Researcher: The target is the head-to-tail stopper from an unclassified Caudoviricetes virus: MLTSTTTRERIELVPGVPQLDSYGEPTTSHIFDPSRASRITRAKLARPSSSLREVEGFTLADNEAVLIVLRRFRPEGPYRIRADGVIWEPVSDPIVRQSLASGILTAVKLQTTPARPA

The starting nanobody, numbered sequentially along its chain: DVQLQASGGGSVQAGGSLRLSCVASQNLSDFYYLGWYRQVPGSQRERVALIDDDKTYYAGSVEGRFTISRDNAKNSIYLQMNNLKPEDSAVYYCRAISSRSYWGQGTQVTVSS

A model of the two together, with the target as the first chain:
Amino acid sequence: MLTSTTTRERIELVPGVPQLDSYGEPTTSHIFDPSRASRITRAKLARPSSSLREVEGFTLADNEAVLIVLRRFRPEGPYRIRADGVIWEPVSDPIVRQSLASGILTAVKLQTTPARPA
Amino acid sequence: DVQLQASGGGSVQAGGSLRLSCVASQNLSDFYYLGWYRQVPGSQRERVALIDDDKTYYAGSVEGRFTISRDNAKNSIYLQMNNLKPEDSAVYYCRAISSRSYWGQGTQVTVSS
């Protein structure tokens, strides 16, 4: 019997920590430190399949997904998403929608470089 | 909304000491950097001391004389200023940096010869 052992999706926000210049002022350069990650509640990751390439108005390549959060979700500053053992980069602004089925939700298109298993 | 309340400024003679305090309205763990800056009228604010978790940074002009510290239970950061010199006279500001930068109100430090 084959069953999924994943009890819940663990989707995390990895915040961008601004690098400071020699005067102590924030620059546009950021480091994304997974040790500062925090869980995003009420979130799921939607990936394309052979029969479904559009999710929340985005057409998805194989290295893309949509983060769906069942509330308003608008991180301040640069960030990454850690999910499914990989780090995803947001490549769209958060888009907040009213859904008849779910109420308020936010969708963000994510992208990662495809990895080749060793 | 983040609020920072600085205190502990005042007037002292050269060679004296002061301790500045800054209380944040939320947990210090919410910030990446915490620190003290100072400004003399007509000049740019300059970094005096900064703390990142357990790592500290000091301006060269204050190293060995000033010590930054934090108390997470009290949501507070401190600047212990020893062997004060007239050139340390300035308005001192505490700062907290996360995705945004937050400033406390200034507290005046005046060091007389």

Modeller: Every structure and effect here comes from computed prediction, not measurement.

Researcher: The first variant has binder edits Y33->F and R100->A. In CDR1, Y33 contacts target V17 and L20 and hydrogen-bonds to the P18 backbone; R100 in CDR3 grazes target E76. What happens to the interaction?

Modeller: It is predicted to loosen greatly, with no reliable placement, so the start remains the baseline. Phenylalanine lacks a side-chain hydrogen-bond donor, which may matter, though R100->A could contribute.

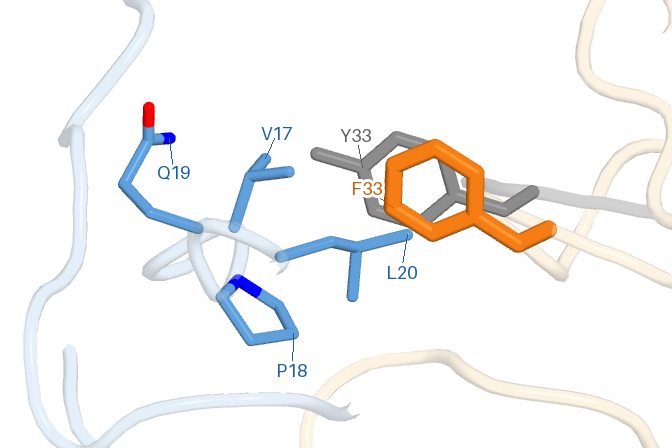
Y33->F beside target V17, P18 and L20, with the old side chain gray, the new orange and target residues blue. These views use one predicted model apiece and draw its polar contacts as dashes; a bond that most other predictions lack is treated as absent in the text.

Researcher: Verdict on D52->R with R95->M? D52 in CDR2 has no stable contact; R95 in CDR3 forms a salt bridge with target E25.

Modeller: Strongly detrimental in the prediction, and the pose becomes uncertain. Methionine cannot pair with E25, and R52 might repel target R36.

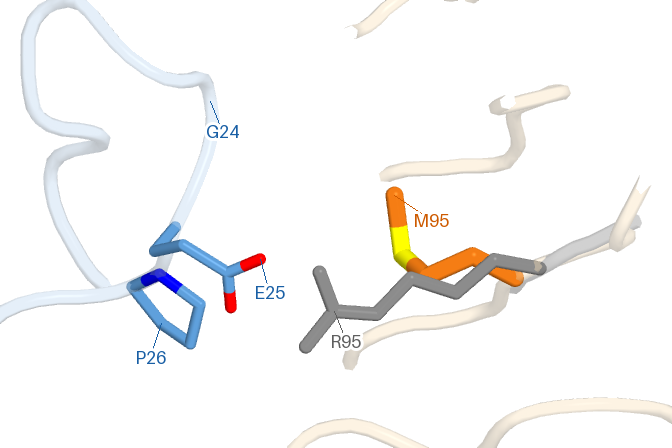
R95->M near target G24, E25 and P26.

Researcher: Can I order Y32->F with D53->G without losing binding? Y32 in CDR1 lies against target V17, P18 and R36; D53 in CDR2 forms a salt bridge with R36.

Modeller: Yes, predicted binding improves, and this becomes the baseline. F32 adds target P15 to its contacts, while G53 only brushes R36. A less polar ring may suit this proline and valine patch, or glycine may let the loop adjust.

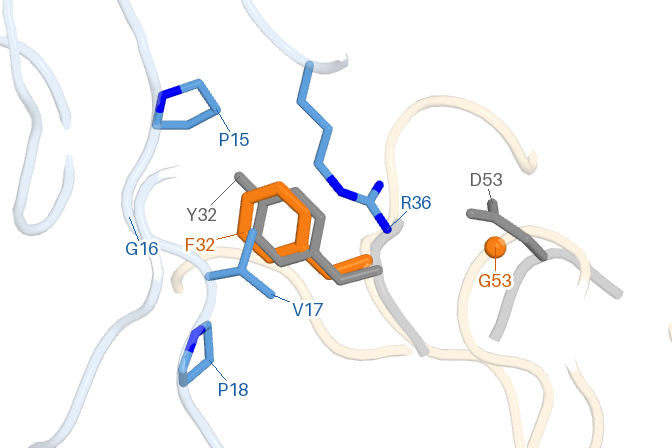
Y32->F and D53->G near target P15, V17, P18 and R36.

Researcher: Is binding gained or reduced with Y33->W and D52->E? Y33 touches target V17, P18 and L20 and bonds to the P18 backbone. D52 now pairs with target R36.

Modeller: Gained, by prediction, so both join the baseline. W33 keeps the backbone bond and L20 contact, and E52 keeps the salt bridge. The larger ring or longer acid may fit better, but the contacts show no clear gain.

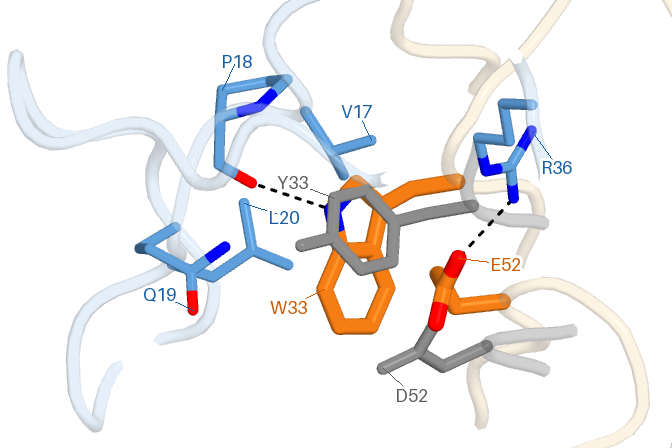
Y33->W and D52->E near target P18, L20 and R36.

Researcher: What do L50->E and R95->Y do to the interaction? L50 in CDR2 grazes target L20. R95 pairs with target E25 and hydrogen-bonds to the G24 backbone.

Modeller: They loosen it sharply in the model, leaving no dependable pose. Losing the charge pair or putting an acid beside leucine could each be costly.

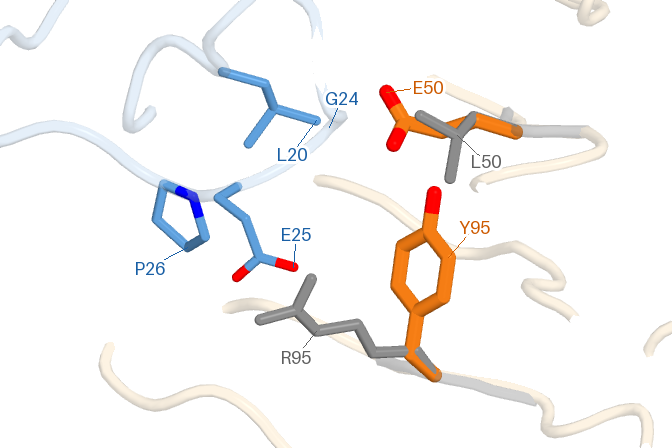
R95->Y and L50->E overlaid on the earlier pose, near target L20, G24 and E25.

Researcher: Your verdict on F32->Y with Y57->K? F32 covers target P15, V17, P18 and R36; Y57 in CDR2 makes no lasting contact.

Modeller: Detrimental, as computed; the baseline stays. Y32 loses P15 and K57 makes no stable contact, although binder I97 picks up target L20. The hydroxyl may suit this patch poorly, but K57 could also matter.

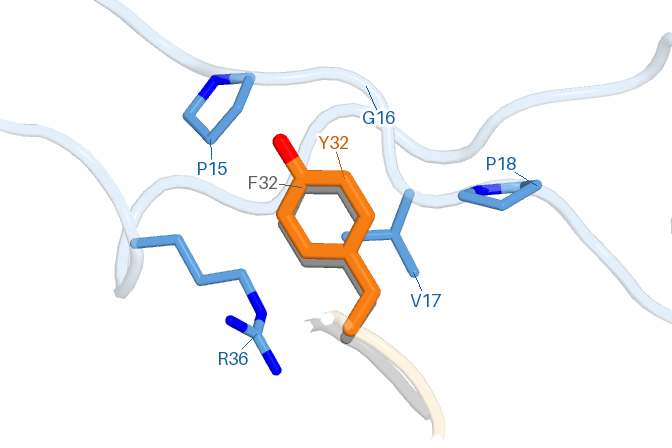
F32->Y beside target P15, V17, P18 and R36.

Researcher: Could I order I97->L with S98->V and keep binding? In CDR3, I97 rests on target P26 and S98 just reaches target P18.

Modeller: No, expected binding drops steeply, and the placement is unclear. Leucine branches differently and valine adds nonpolar bulk, so either might disturb the loop's fit.

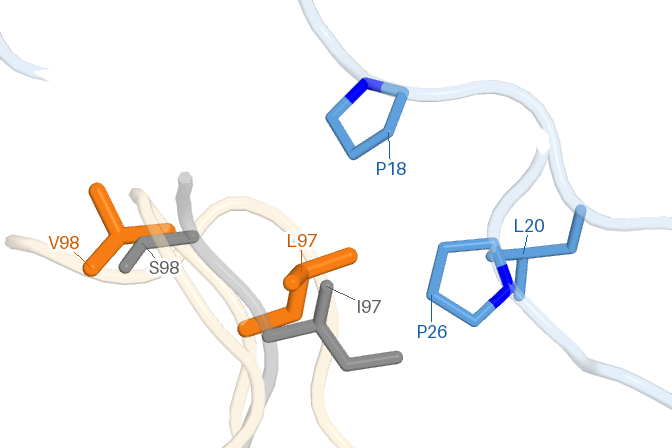
I97->L and S98->V overlaid on the earlier pose, near target P18, L20 and P26.

Researcher: Do F32->L and E52->W gain or reduce binding? F32 sits against target P15, V17, P18 and R36, and E52 pairs with R36.

Modeller: Predicted binding is greatly reduced, without a trustworthy pose. The variant gives up both an aromatic face and a negative charge beside R36; either might explain it.

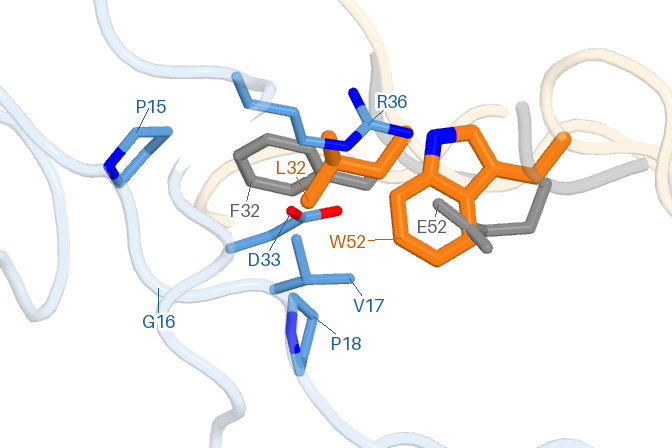
F32->L and E52->W overlaid on the earlier pose, near target P18, D33 and R36.

Researcher: Say what E52->Q and I97->F do. E52 has its salt bridge to target R36, and I97 touches target P26.

Modeller: The modelled interaction loosens greatly, and no clear pose emerges. Glutamine keeps the length but loses the charge, while phenylalanine may crowd P26. Their effects cannot be separated.

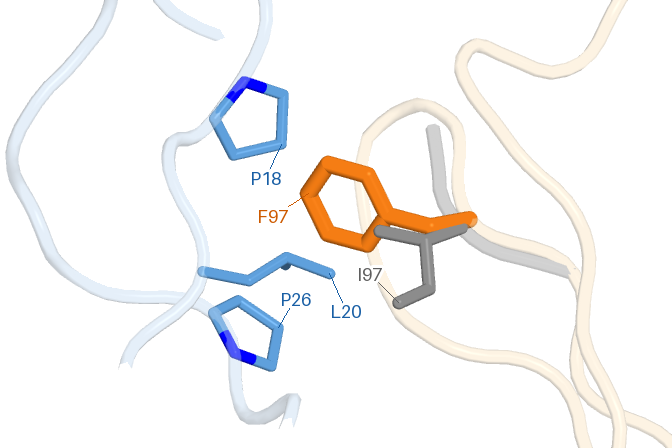
I97->F overlaid on the earlier pose, near target P18, L20 and P26.

Researcher: And the verdict on F32->L alone, replacing the ring against target P15, V17, P18 and R36?

Modeller: Severely detrimental in the prediction, with the placement unresolved. This edit suffices by itself, so being hydrophobic is apparently not enough. A flat ring probably covers the prolines and arginine better.

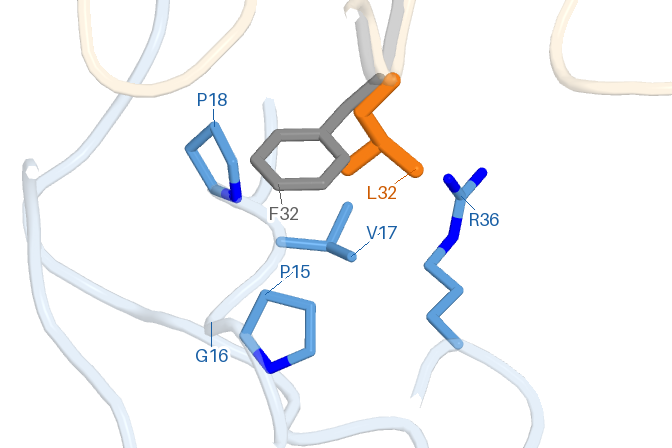
F32->L overlaid on the earlier pose, near target P15, V17, P18 and R36.

Researcher: Is W33->Y with S98->I safe to order? W33 bonds to the target's P18 backbone and touches L20; S98 skims P18.

Modeller: No, binding is predicted to fall heavily, with no convincing pose. Tyrosine made that bond in earlier designs, so suspicion falls on bulk at 98, though losing tryptophan may contribute.

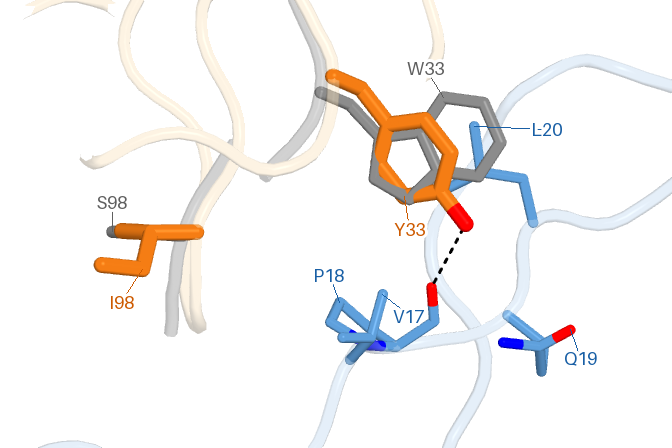
W33->Y and S98->I near target V17, P18 and L20.

Researcher: Is binding gained or reduced by R95->N with S99->N? R95 engages target G24 and E25; S99 in CDR3 touches and hydrogen-bonds to target E76.

Modeller: Much reduced, the model suggests, and the pose is uncertain. Asparagine lacks arginine's reach and charge, a plausible cause, but N99 is not tested alone.

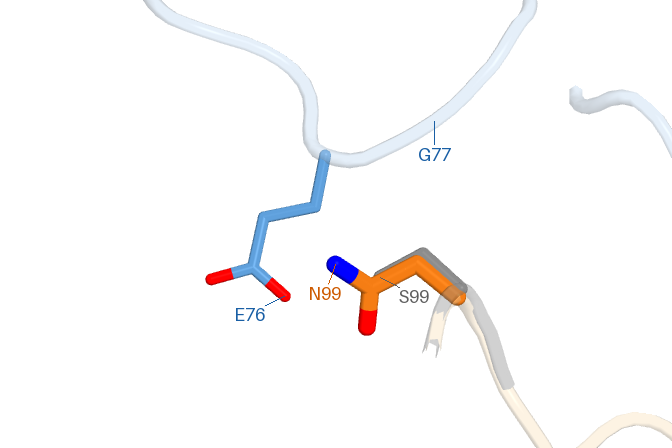
S99->N overlaid on the earlier pose, near target E76 and G77.

Researcher: What does S99->Y do to the interaction, replacing the serine bonded to target E76?

Modeller: It tightens the predicted interaction and enters the baseline. Y99 gives up that bond for one to the target's G16 backbone, and lies against G16, E76, G77 and P78. The ring probably helps by spanning surface that serine cannot reach, where glycines leave backbone accessible.

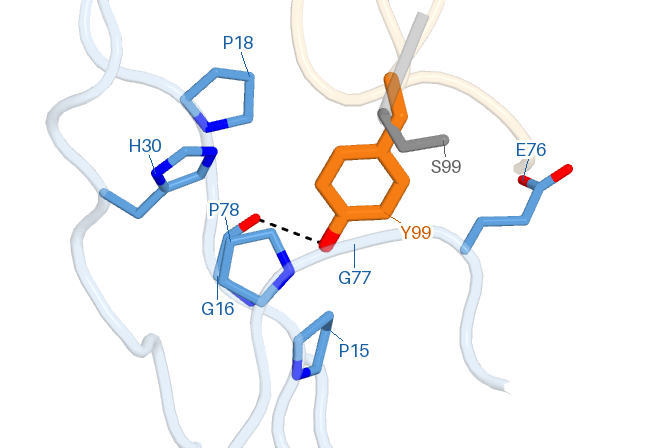
S99->Y near target G16, E76, G77 and P78.

Researcher: Verdict on F32->Y with Y99->S? F32 keeps its patch and now has a backbone hydrogen bond with target R36. Y99 spans target G16 and E76 through P78.

Modeller: Detrimental by prediction, so the baseline holds. Y32 retains the same contacts, while S99 falls back to E76 alone. Given the gain from S99->Y, reversing it probably explains at least part of the loss.

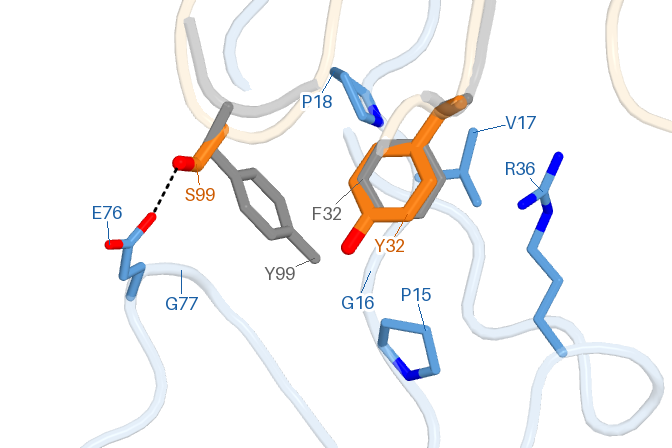
F32->Y and Y99->S near target G16, P18, R36 and E76.

Researcher: Can I order F32->E with R100->H without risking binding? F32 lies on target P15, V17, P18 and R36; R100 lightly touches target E76.

Modeller: No, computed binding drops sharply, with no reliable placement. Glutamate could in principle pair with R36, but probably suits the nonpolar patch badly. The share due to H100 is unknown.

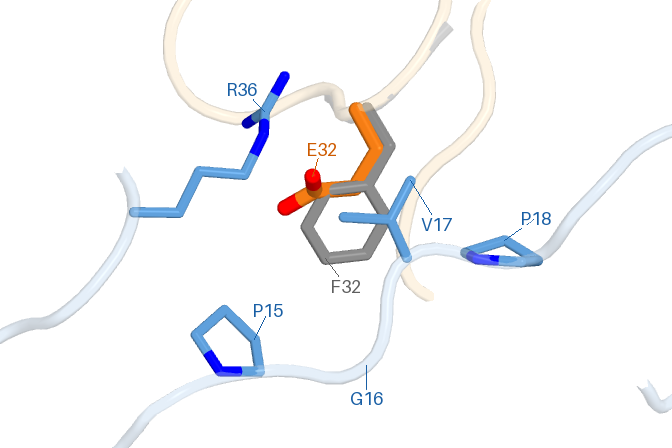
F32->E overlaid on the earlier pose, near target P15, V17, P18 and R36.

Researcher: Gained or reduced with F32->L and R95->G? F32 covers that same patch, and R95 holds target G24 and E25.

Modeller: Greatly reduced in the prediction, and the pose is unresolved. F32->L is already damaging alone, so this says little about glycine, although it cannot form the salt bridge.

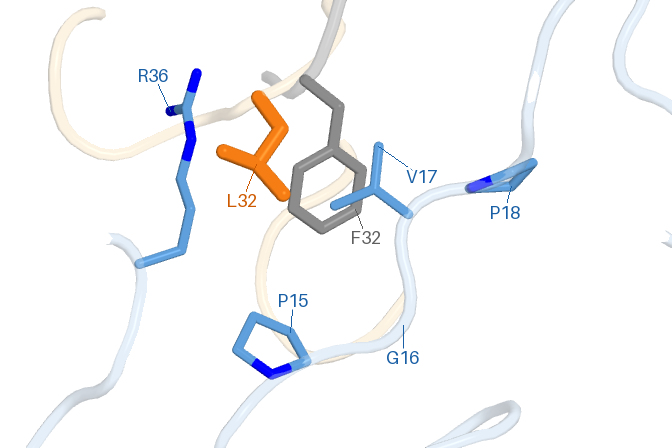
F32->L beside target P15, V17, P18 and R36.

Researcher: Which design is best overall?

Modeller: The baseline carrying Y32->F, Y33->W, D52->E, D53->G and S99->Y. Its predicted interface is confident and far better than the start's: DVQLQASGGGSVQAGGSLRLSCVASQNLSDFFWLGWYRQVPGSQRERVALIEGDKTYYAGSVEGRFTISRDNAKNSIYLQMNNLKPEDSAVYYCRAISYRSYWGQGTQVTVSS

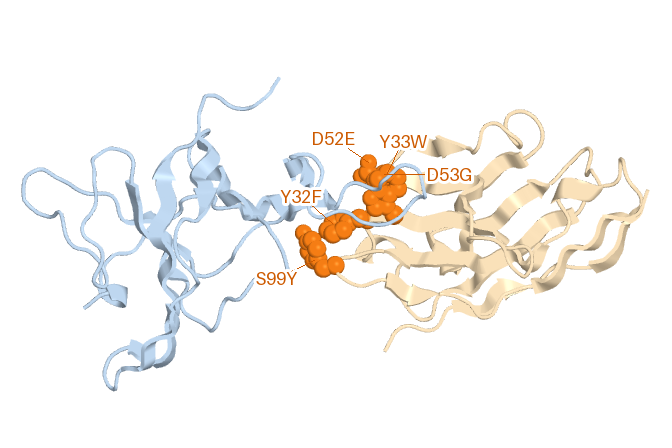
The final complex, with the target pale blue, the binder pale orange and changed side chains as orange spheres.

Researcher: What does this target want from a binder?

Modeller: The predictions favor aromatic rings on its proline-rich surface and hydrogen bonds to its backbone. Binder F32 covers target P15, V17, P18 and R36, W33 bonds to P18 and touches L20, and Y99 links G16 with the E76 to P78 loop. Framework Y37 bonds to target G24, and I97 provides nonpolar contact with L20 and P26.

They also favor complementary charges: binder R95 against target E25, and binder E52 against target R36, despite the like charge of target D33 nearby.

The clearest things to avoid are leucine at 32 and returning Y99 to serine. Variants that replace R95 or I97, remove the acid at 52 or enlarge S98 also fare far worse in prediction, but each carries a second edit, so those cautions are less certain.